User: What is the target?

Advisor: It is an anti-sigma factor antagonist from Oscillatoriales, possibly just one domain of the protein.

User: I have these sequences, with a nanobody as the binder.

Target: MKTVDIKKHIILTPHHRLDLVGANAIKEQFLSLIEKEANLWIIDMANVEFIDSSGLSALVIGLKTARDHGYSLVICNLNPTVKLTFEITQLDRVFQIFNNLDEVFSDFD

Starting binder: QVQLVESGGGLVQAGGSLRLSCAASGSISDAVMVGWYRQAPGKQRELVAAILPGDLLFYADSVKGRFTLSRDNAKNTVYLQMNSLKPEDTAVYYCNVLLSGMYWGQGTQVTVSS

A model of the two together, with the target as the first chain:
Amino acid sequence: MKTVDIKKHIILTPHHRLDLVGANAIKEQFLSLIEKEANLWIIDMANVEFIDSSGLSALVIGLKTARDHGYSLVICNLNPTVKLTFEITQLDRVFQIFNNLDEVFSDFD
Amino acid sequence: QVQLVESGGGLVQAGGSLRLSCAASGSISDAVMVGWYRQAPGKQRELVAAILPGDLLFYADSVKGRFTLSRDNAKNTVYLQMNSLKPEDTAVYYCNVLLSGMYWGQGTQVTVSS
């Protein structure tokens, strides 16, 4: 969605695995972001090697949390294995996904 | 573990309607996503419609305006009303629920003849 006037962004960089443990950690981070009023949440997945249903669930919850506050959530830098998971589930149609961080900033300028 | 059972599939003429039902063996009120996928012969499974948190609805472009997704939490059931059916809607339709795991039904065949 390109209609948001970007005042402030924040980048989350989850590491290794978005499994049960990683999913819980990123959900806690989403909650802490509400008060910071960053209206663009960027999930940089460059260091994520694995995602399962717990991780996907956490990202969907993050999407809702951002939307409830008028913010945007976007994803970038999916490695091939994780990208395949989004394609198989077709959640790449639900999330706004960019190849890299530069493309995010180009789209939101 | 949640079991999902689809019903309501069948053979229908183009322009016709079908209503698919998906009954869950357990509560789906806490599901992060509920919805329907389909898979036509020789194609990848595609997301057709989903209910996301906050009752946000997603529809694939190919079905928007023709399909309506709903749910009845009291009956633990998800519905897909399919109107103005086309031959390209022919596929096996799968109910899907995302909770702590991703759960799938066995599928129900929908065949749309010209």
């Amino acid at each position: 969605m390109k209609t948001v006037d970007i005042k402030k962004h924040i980048i989350l960089t989850p590491h290794h695995r978005l499994d049960l443990v990683g999913a819980n950690a990123i959900k806690e981070q989403f909650l802490s972001l509400i008060e910071k009023e960053a209206n663009l949440w960027i999930i940089d997945m460059a260091n994520v090697e694995f995602i399962d249903s717990s991780g996907l669930s956490a990202l969907v919850i993050g999407l809702k949390t951002a939307r409830d506050h008028g913010y945007s959530l976007v994803i970038c830098n999916l490695n091939p294995t994780v990208k395949l998971t989004f394609e198989i589930t077709q959640l790449d149609r639900v999330f706004q996904i960019f190849n890299n961080l530069d493309e995010v900033f180009s789209d939101f300028d | 573990q949640v079991q999902l059972v689809e019903s309501g599939g069948g053979l229908v003429q183009a322009g016709g309607s079908l209503r698919l039902s998906c009954a869950a063996s357990g509560s789906i009120s806490d599901a992060v996503m509920v919805g329907w996928y389909r898979q036509a012969p020789g194609k990848q499974r595609e997301l057709v419609a989903a209910i996301l948190p906050g009752d946000l609805l997603f529809y694939a472009d190919s079905v928007k305006g023709r399909f309506t997704l709903s749910r009845d939490n009291a009956k633990n059931t998800v519905y897909l009303q399919m109107n103005s059916l086309k031959p390209e809607d022919t596929a096996v339709y799968y109910c899907n629920v995302l909770l702590s795991g991703m759960y799938w039904g066995q599928g129900t065949q929908v065949t749309v003849s010209s």

Where is the site?

Advisor: It is a mostly helical surface formed by target residues between S53 and R67 and between I88 and V94. Numbering is sequential along each chain, not by an antibody scheme. All structures and outcomes here are computed, with nothing measured in a lab. Each round is compared with the parent, the best design so far.

User: Does the binder bind the target better with F58L?

Advisor: No, it is predicted to bind worse. The binder's F58, in CDR2, rests against target R93 and V94, and with leucine the complex cannot be modelled reliably. A flat ring may cover the arginine and valine better than a smaller, branched side chain.

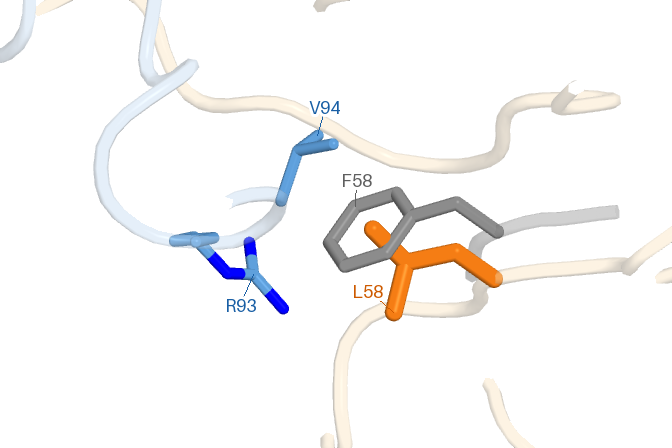
F58L near target R93 and V94, with the old side chain gray, the new one orange and target residues blue. Here and below, any dashes link polar atoms that lie close in one sampled model; only those that persist from model to model count as bonds in the text.

User: I'm deciding whether to order G54R+S100P. Is it better or worse than the parent?

Advisor: Neither, predicted binding is about the same, so the parent stays. In CDR2, G54 only grazes target K64, while arginine lies against it. In CDR3, proline keeps the backbone hydrogen bond from S100 to target S53. Binder L47 also gains a backbone hydrogen bond to target Q90, and binder L98 reaches target L56, so added contacts need not mean a better design.

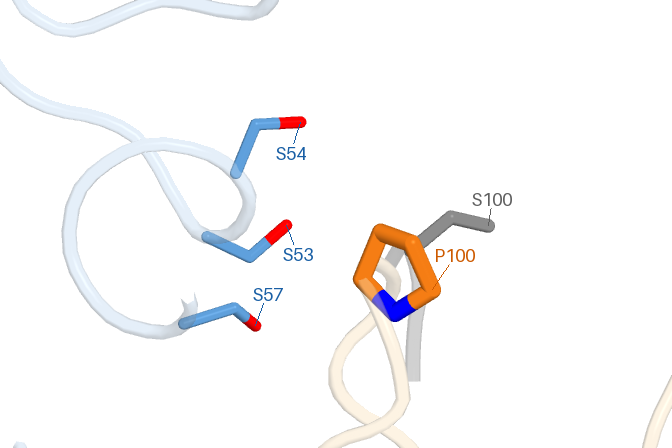
S100P with target S53, S54 and S57.

User: Does L98E weaken or strengthen the binder's grip?

Advisor: It weakens the predicted grip. The binder's L98, in CDR3, sits against target S53 and S57, and glutamate leaves the binding arrangement uncertain. Burying a charge against these neutral residues is probably costly.

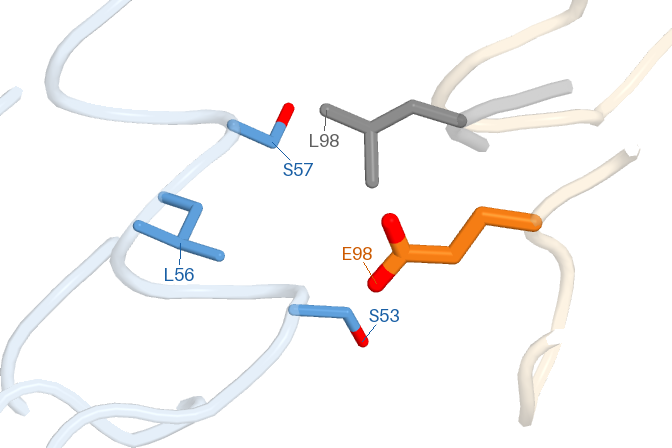
L98E with target S53, L56 and S57.

User: Does V32W give the target a stronger partner than the parent?

Advisor: No, a weaker one is predicted. The binder's V32, in CDR1, nestles against target S57, V60 and I61. The tryptophan variant has no dependable placement, perhaps because its ring is too bulky for that space.

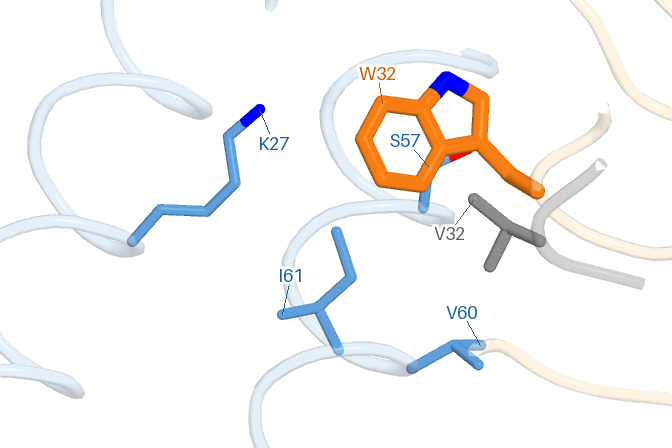
V32W with target K27, S57, V60 and I61.

User: Is F58K+S100N likely to gain or lose affinity?

Advisor: It is predicted to lose affinity. The pair removes the ring beside target R93 and V94 and alters the residue whose backbone bonds to target S53. No clear binding mode emerges. Lysine could repel R93, but this round cannot separate the two substitutions.

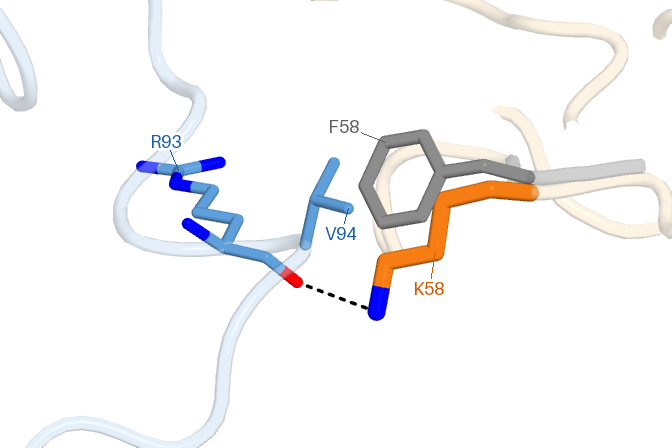
F58K with target R93 and V94.

User: Does the binder bind better with L98R?

Advisor: No, modelled binding is worse. Arginine replaces the leucine against target S53 and S57, and the binder's position becomes uncertain. A positive charge seems no more welcome there than a negative one.

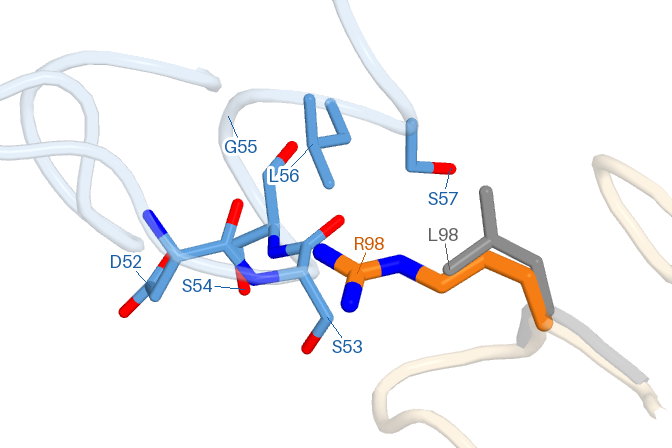
L98R laid onto the earlier design's pose, with target D52, S53, S54, G55, L56 and S57.

User: If I order L98K, should I expect better or worse binding than the parent's?

Advisor: Worse, as predicted binding drops. Lysine is slimmer than arginine, yet it too gives no trustworthy complex. All three charged replacements suggest that the surface at target S53 and S57 prefers an uncharged neighbor.

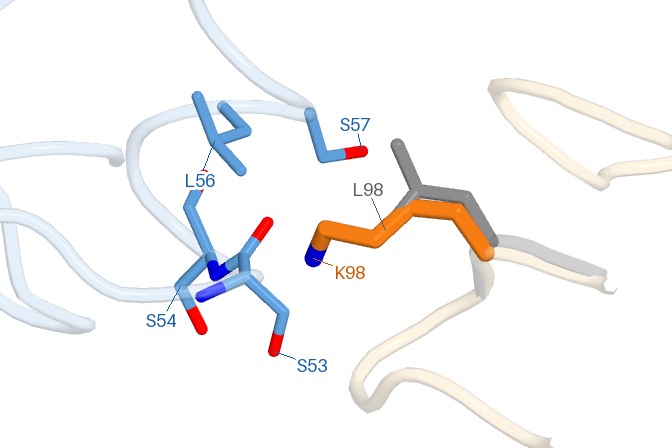
L98K laid onto the earlier design's pose, with target S53, S54, L56 and S57.

User: Does F58V weaken or strengthen the grip?

Advisor: It weakens the computed grip. Valine is hydrophobic but probably too short to span target R93 and V94 as phenylalanine does, and the docking is unresolved. As with leucine, being hydrophobic appears insufficient.

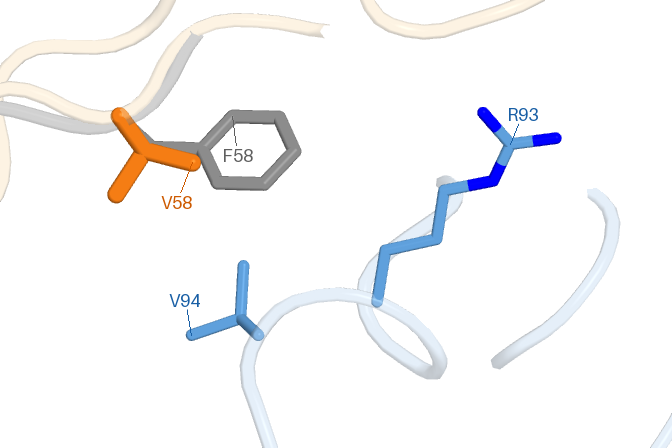
F58V with target R93 and V94.

User: Does P53L+S100N give the target a stronger partner?

Advisor: Yes, a stronger one is predicted, and it becomes the parent. The binder's P53, in CDR2, touches target V60 and K64; leucine keeps both and reaches I61. Binder N100 only brushes target S53, without the earlier backbone hydrogen bond, while binder D55 gains a salt bridge with target K64. Wider hydrophobic contact and the charge pairing may help, but neither substitution can take the credit alone.

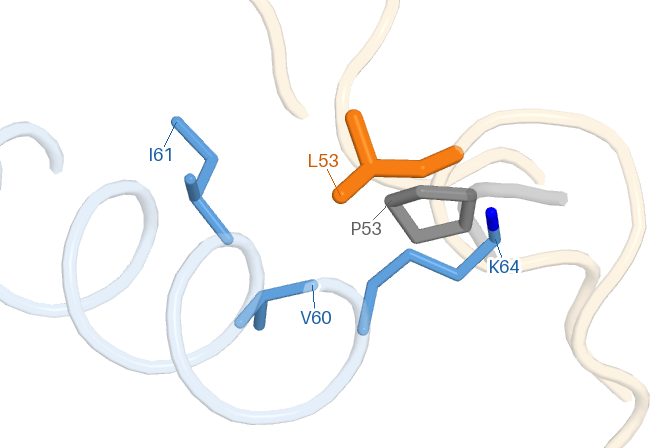
P53L with target V60, I61 and K64.

User: Is D55T+F58N likely to gain or lose affinity?

Advisor: It is predicted to lose a great deal. In CDR2, threonine removes the charge that pairs with target K64, and asparagine removes the ring against target R93 and V94. The variant cannot be placed with confidence, and either loss could be responsible.

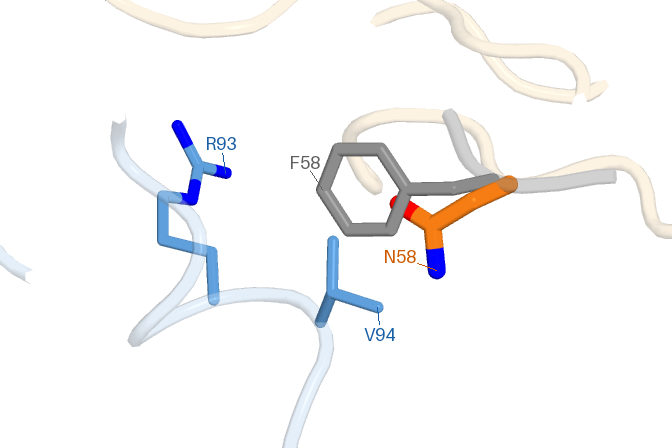
F58N with target R93 and V94.

User: Does the binder bind better with L53T?

Advisor: Yes, predicted binding is better, and this is the new parent. Threonine touches target V60, I61 and K64 just as leucine does, so the contacts do not explain the gain. Its smaller, branched shape may simply suit the loop.

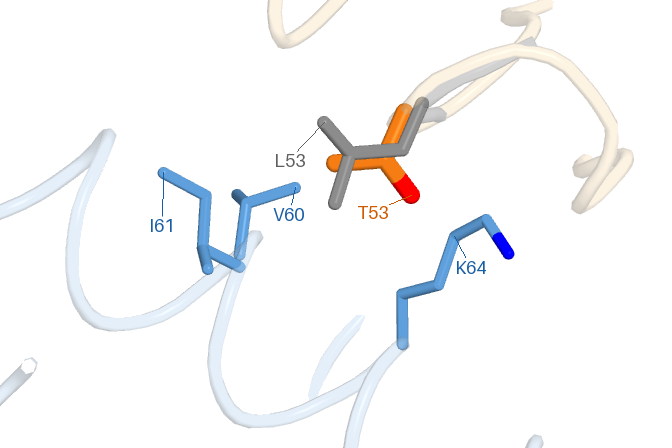
L53T with target V60, I61 and K64.

User: I'm weighing an order for D30S. Is it better or worse than the parent?

Advisor: Neither, it is predicted to bind about the same, and it is not kept. At this CDR1 position, neither aspartate nor serine makes lasting contact with the target, which may be why the charge matters little.

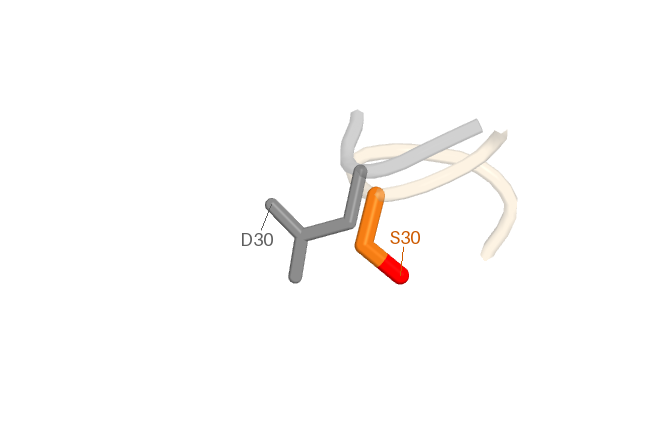
D30S, with no target residue close enough to be drawn.

User: Does G54L weaken or strengthen the grip?

Advisor: It greatly strengthens the predicted grip and is carried forward. The parent's glycine makes no stable contact, whereas leucine lies against target I61 and K64, plausibly covering the isoleucine and the lysine's hydrocarbon stem.

The binder also shifts. Its V32 leaves target V60 and gains target S53 and L56, and its framework R45 gains a backbone hydrogen bond to target Q90. Binder Y37 stops packing against target T89, and binder T53 leaves target K64. The benefit may come from this repositioning as well as from the leucine's own contacts.

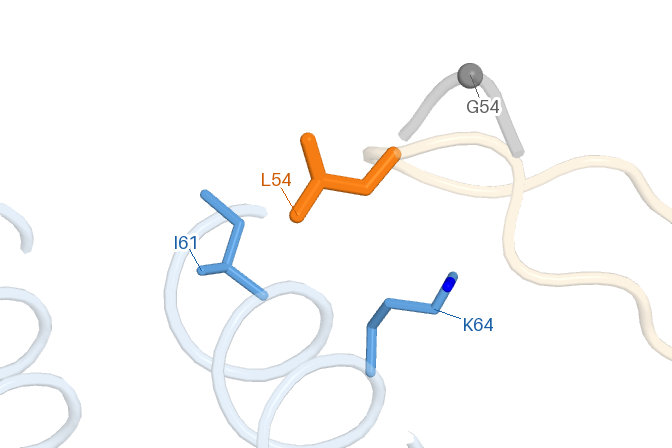
G54L with target I61 and K64, the old binder laid onto the new pose.

User: Does L52N give the target a stronger partner?

Advisor: No, a far weaker one is predicted. The binder's L52, in CDR2, bridges target V60 and V94, and with asparagine no reliable arrangement is found. A polar amide is probably a poor match for these valines.

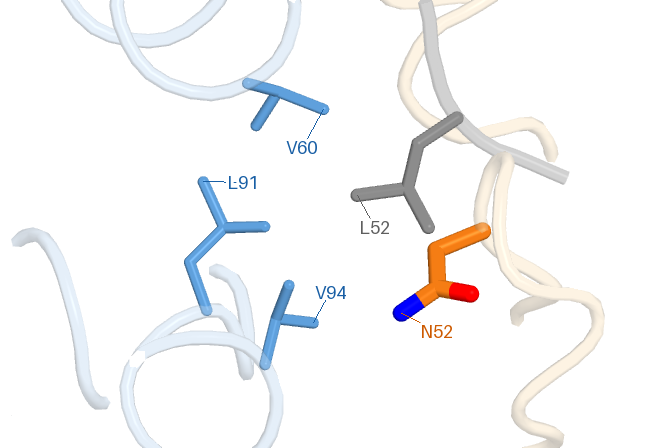
L52N with target V60, L91 and V94.

User: Is V32K likely to gain or lose affinity?

Advisor: A large loss is predicted. The binder's V32 now meets target S53, L56 and S57; lysine keeps the serines but loses the leucine. Binder L98 gains contact with target S53, while binder Y37 loses contact with target Q90. Together with the tryptophan result, this suggests that the spot suits a compact, nonpolar side chain.

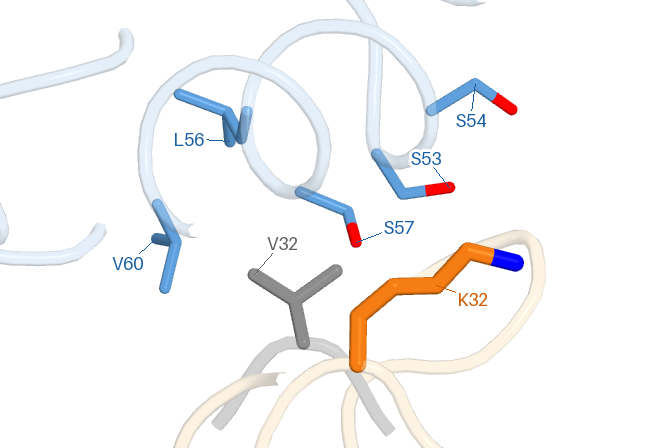
V32K with target S53, S54, L56, S57 and V60.

User: Does the binder bind better with T53V+G101Q?

Advisor: No, predicted binding is about the same, so the parent stands. The binder's T53 now hydrogen-bonds to target S57 and touches V60 and I61. Valine, similar in shape, touches these same residues without the bond. Position 101, in CDR3, has no persistent target contact either way. The hydroxyl looks dispensable, though the two substitutions could offset each other.

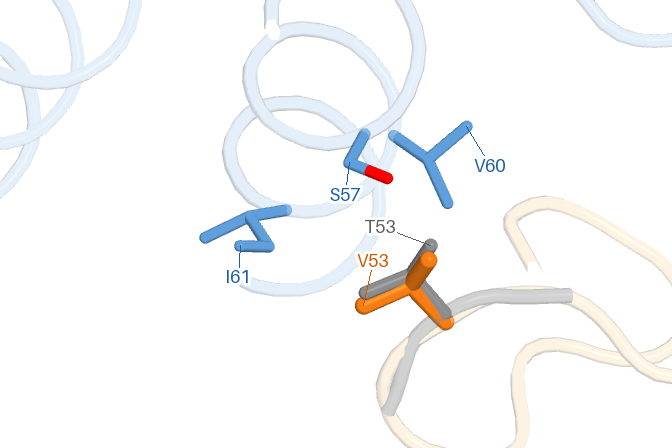
T53V with target S57, V60 and I61.

User: I'm considering ordering L52I. Is it better or worse than the parent?

Advisor: Far worse, according to the prediction. Isoleucine keeps target V60 but loses V94, and the binder shifts. Binder V32 trades target S53 and L56 for V60 and I61, binder M33 meets target L91, and binder R45 loses its backbone hydrogen bond to target Q90. Isoleucine branches closer to the backbone than leucine, so shape seems to matter here as well as hydrophobicity.

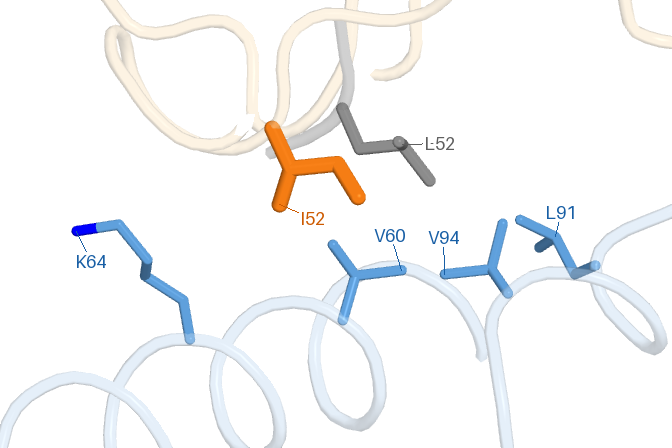
L52I with target V60, K64, L91 and V94.

User: Which design is best overall?

Advisor: It is the one carrying P53T+G54L+S100N relative to the start. It is predicted to bind far better than the starting binder, with a confidently modelled interface.

Final binder: QVQLVESGGGLVQAGGSLRLSCAASGSISDAVMVGWYRQAPGKQRELVAAILTLDLLFYADSVKGRFTLSRDNAKNTVYLQMNSLKPEDTAVYYCNVLLNGMYWGQGTQVTVSS

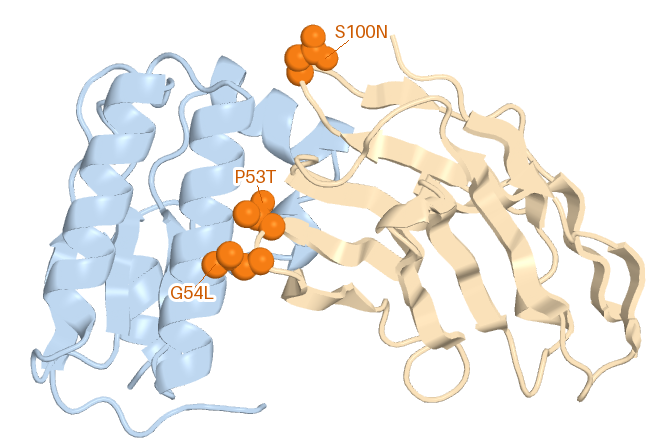
The whole final complex, with the target pale blue, the binder pale orange and side chains that differ from the start as orange spheres.

User: What does this target want from a binder?

Advisor: The predictions favor a largely hydrophobic CDR2. That means leucine at binder position 52 to bridge target V60 and V94, threonine or possibly valine at 53 against target V60 and I61, leucine at 54 against target I61 and K64, and phenylalanine at 58 over target R93 and V94. They also favor compact valine at binder position 32 and, judging from the starting design, leucine over a charged residue at 98.

Other contacts support the final model, though no substitution tests them. Binder L56 lies against target V60, L63 and K64, and binder L99 makes a backbone hydrogen bond to target S53. Binder Y37, R45, L47 and M102 engage target T89 and Q90, while binder E46 forms a salt bridge with target R93.

The predictions argue against bulk or a lysine at binder position 32, either charge at 98, losing the ring at 58, and replacing the leucine at 52, even with its isomer.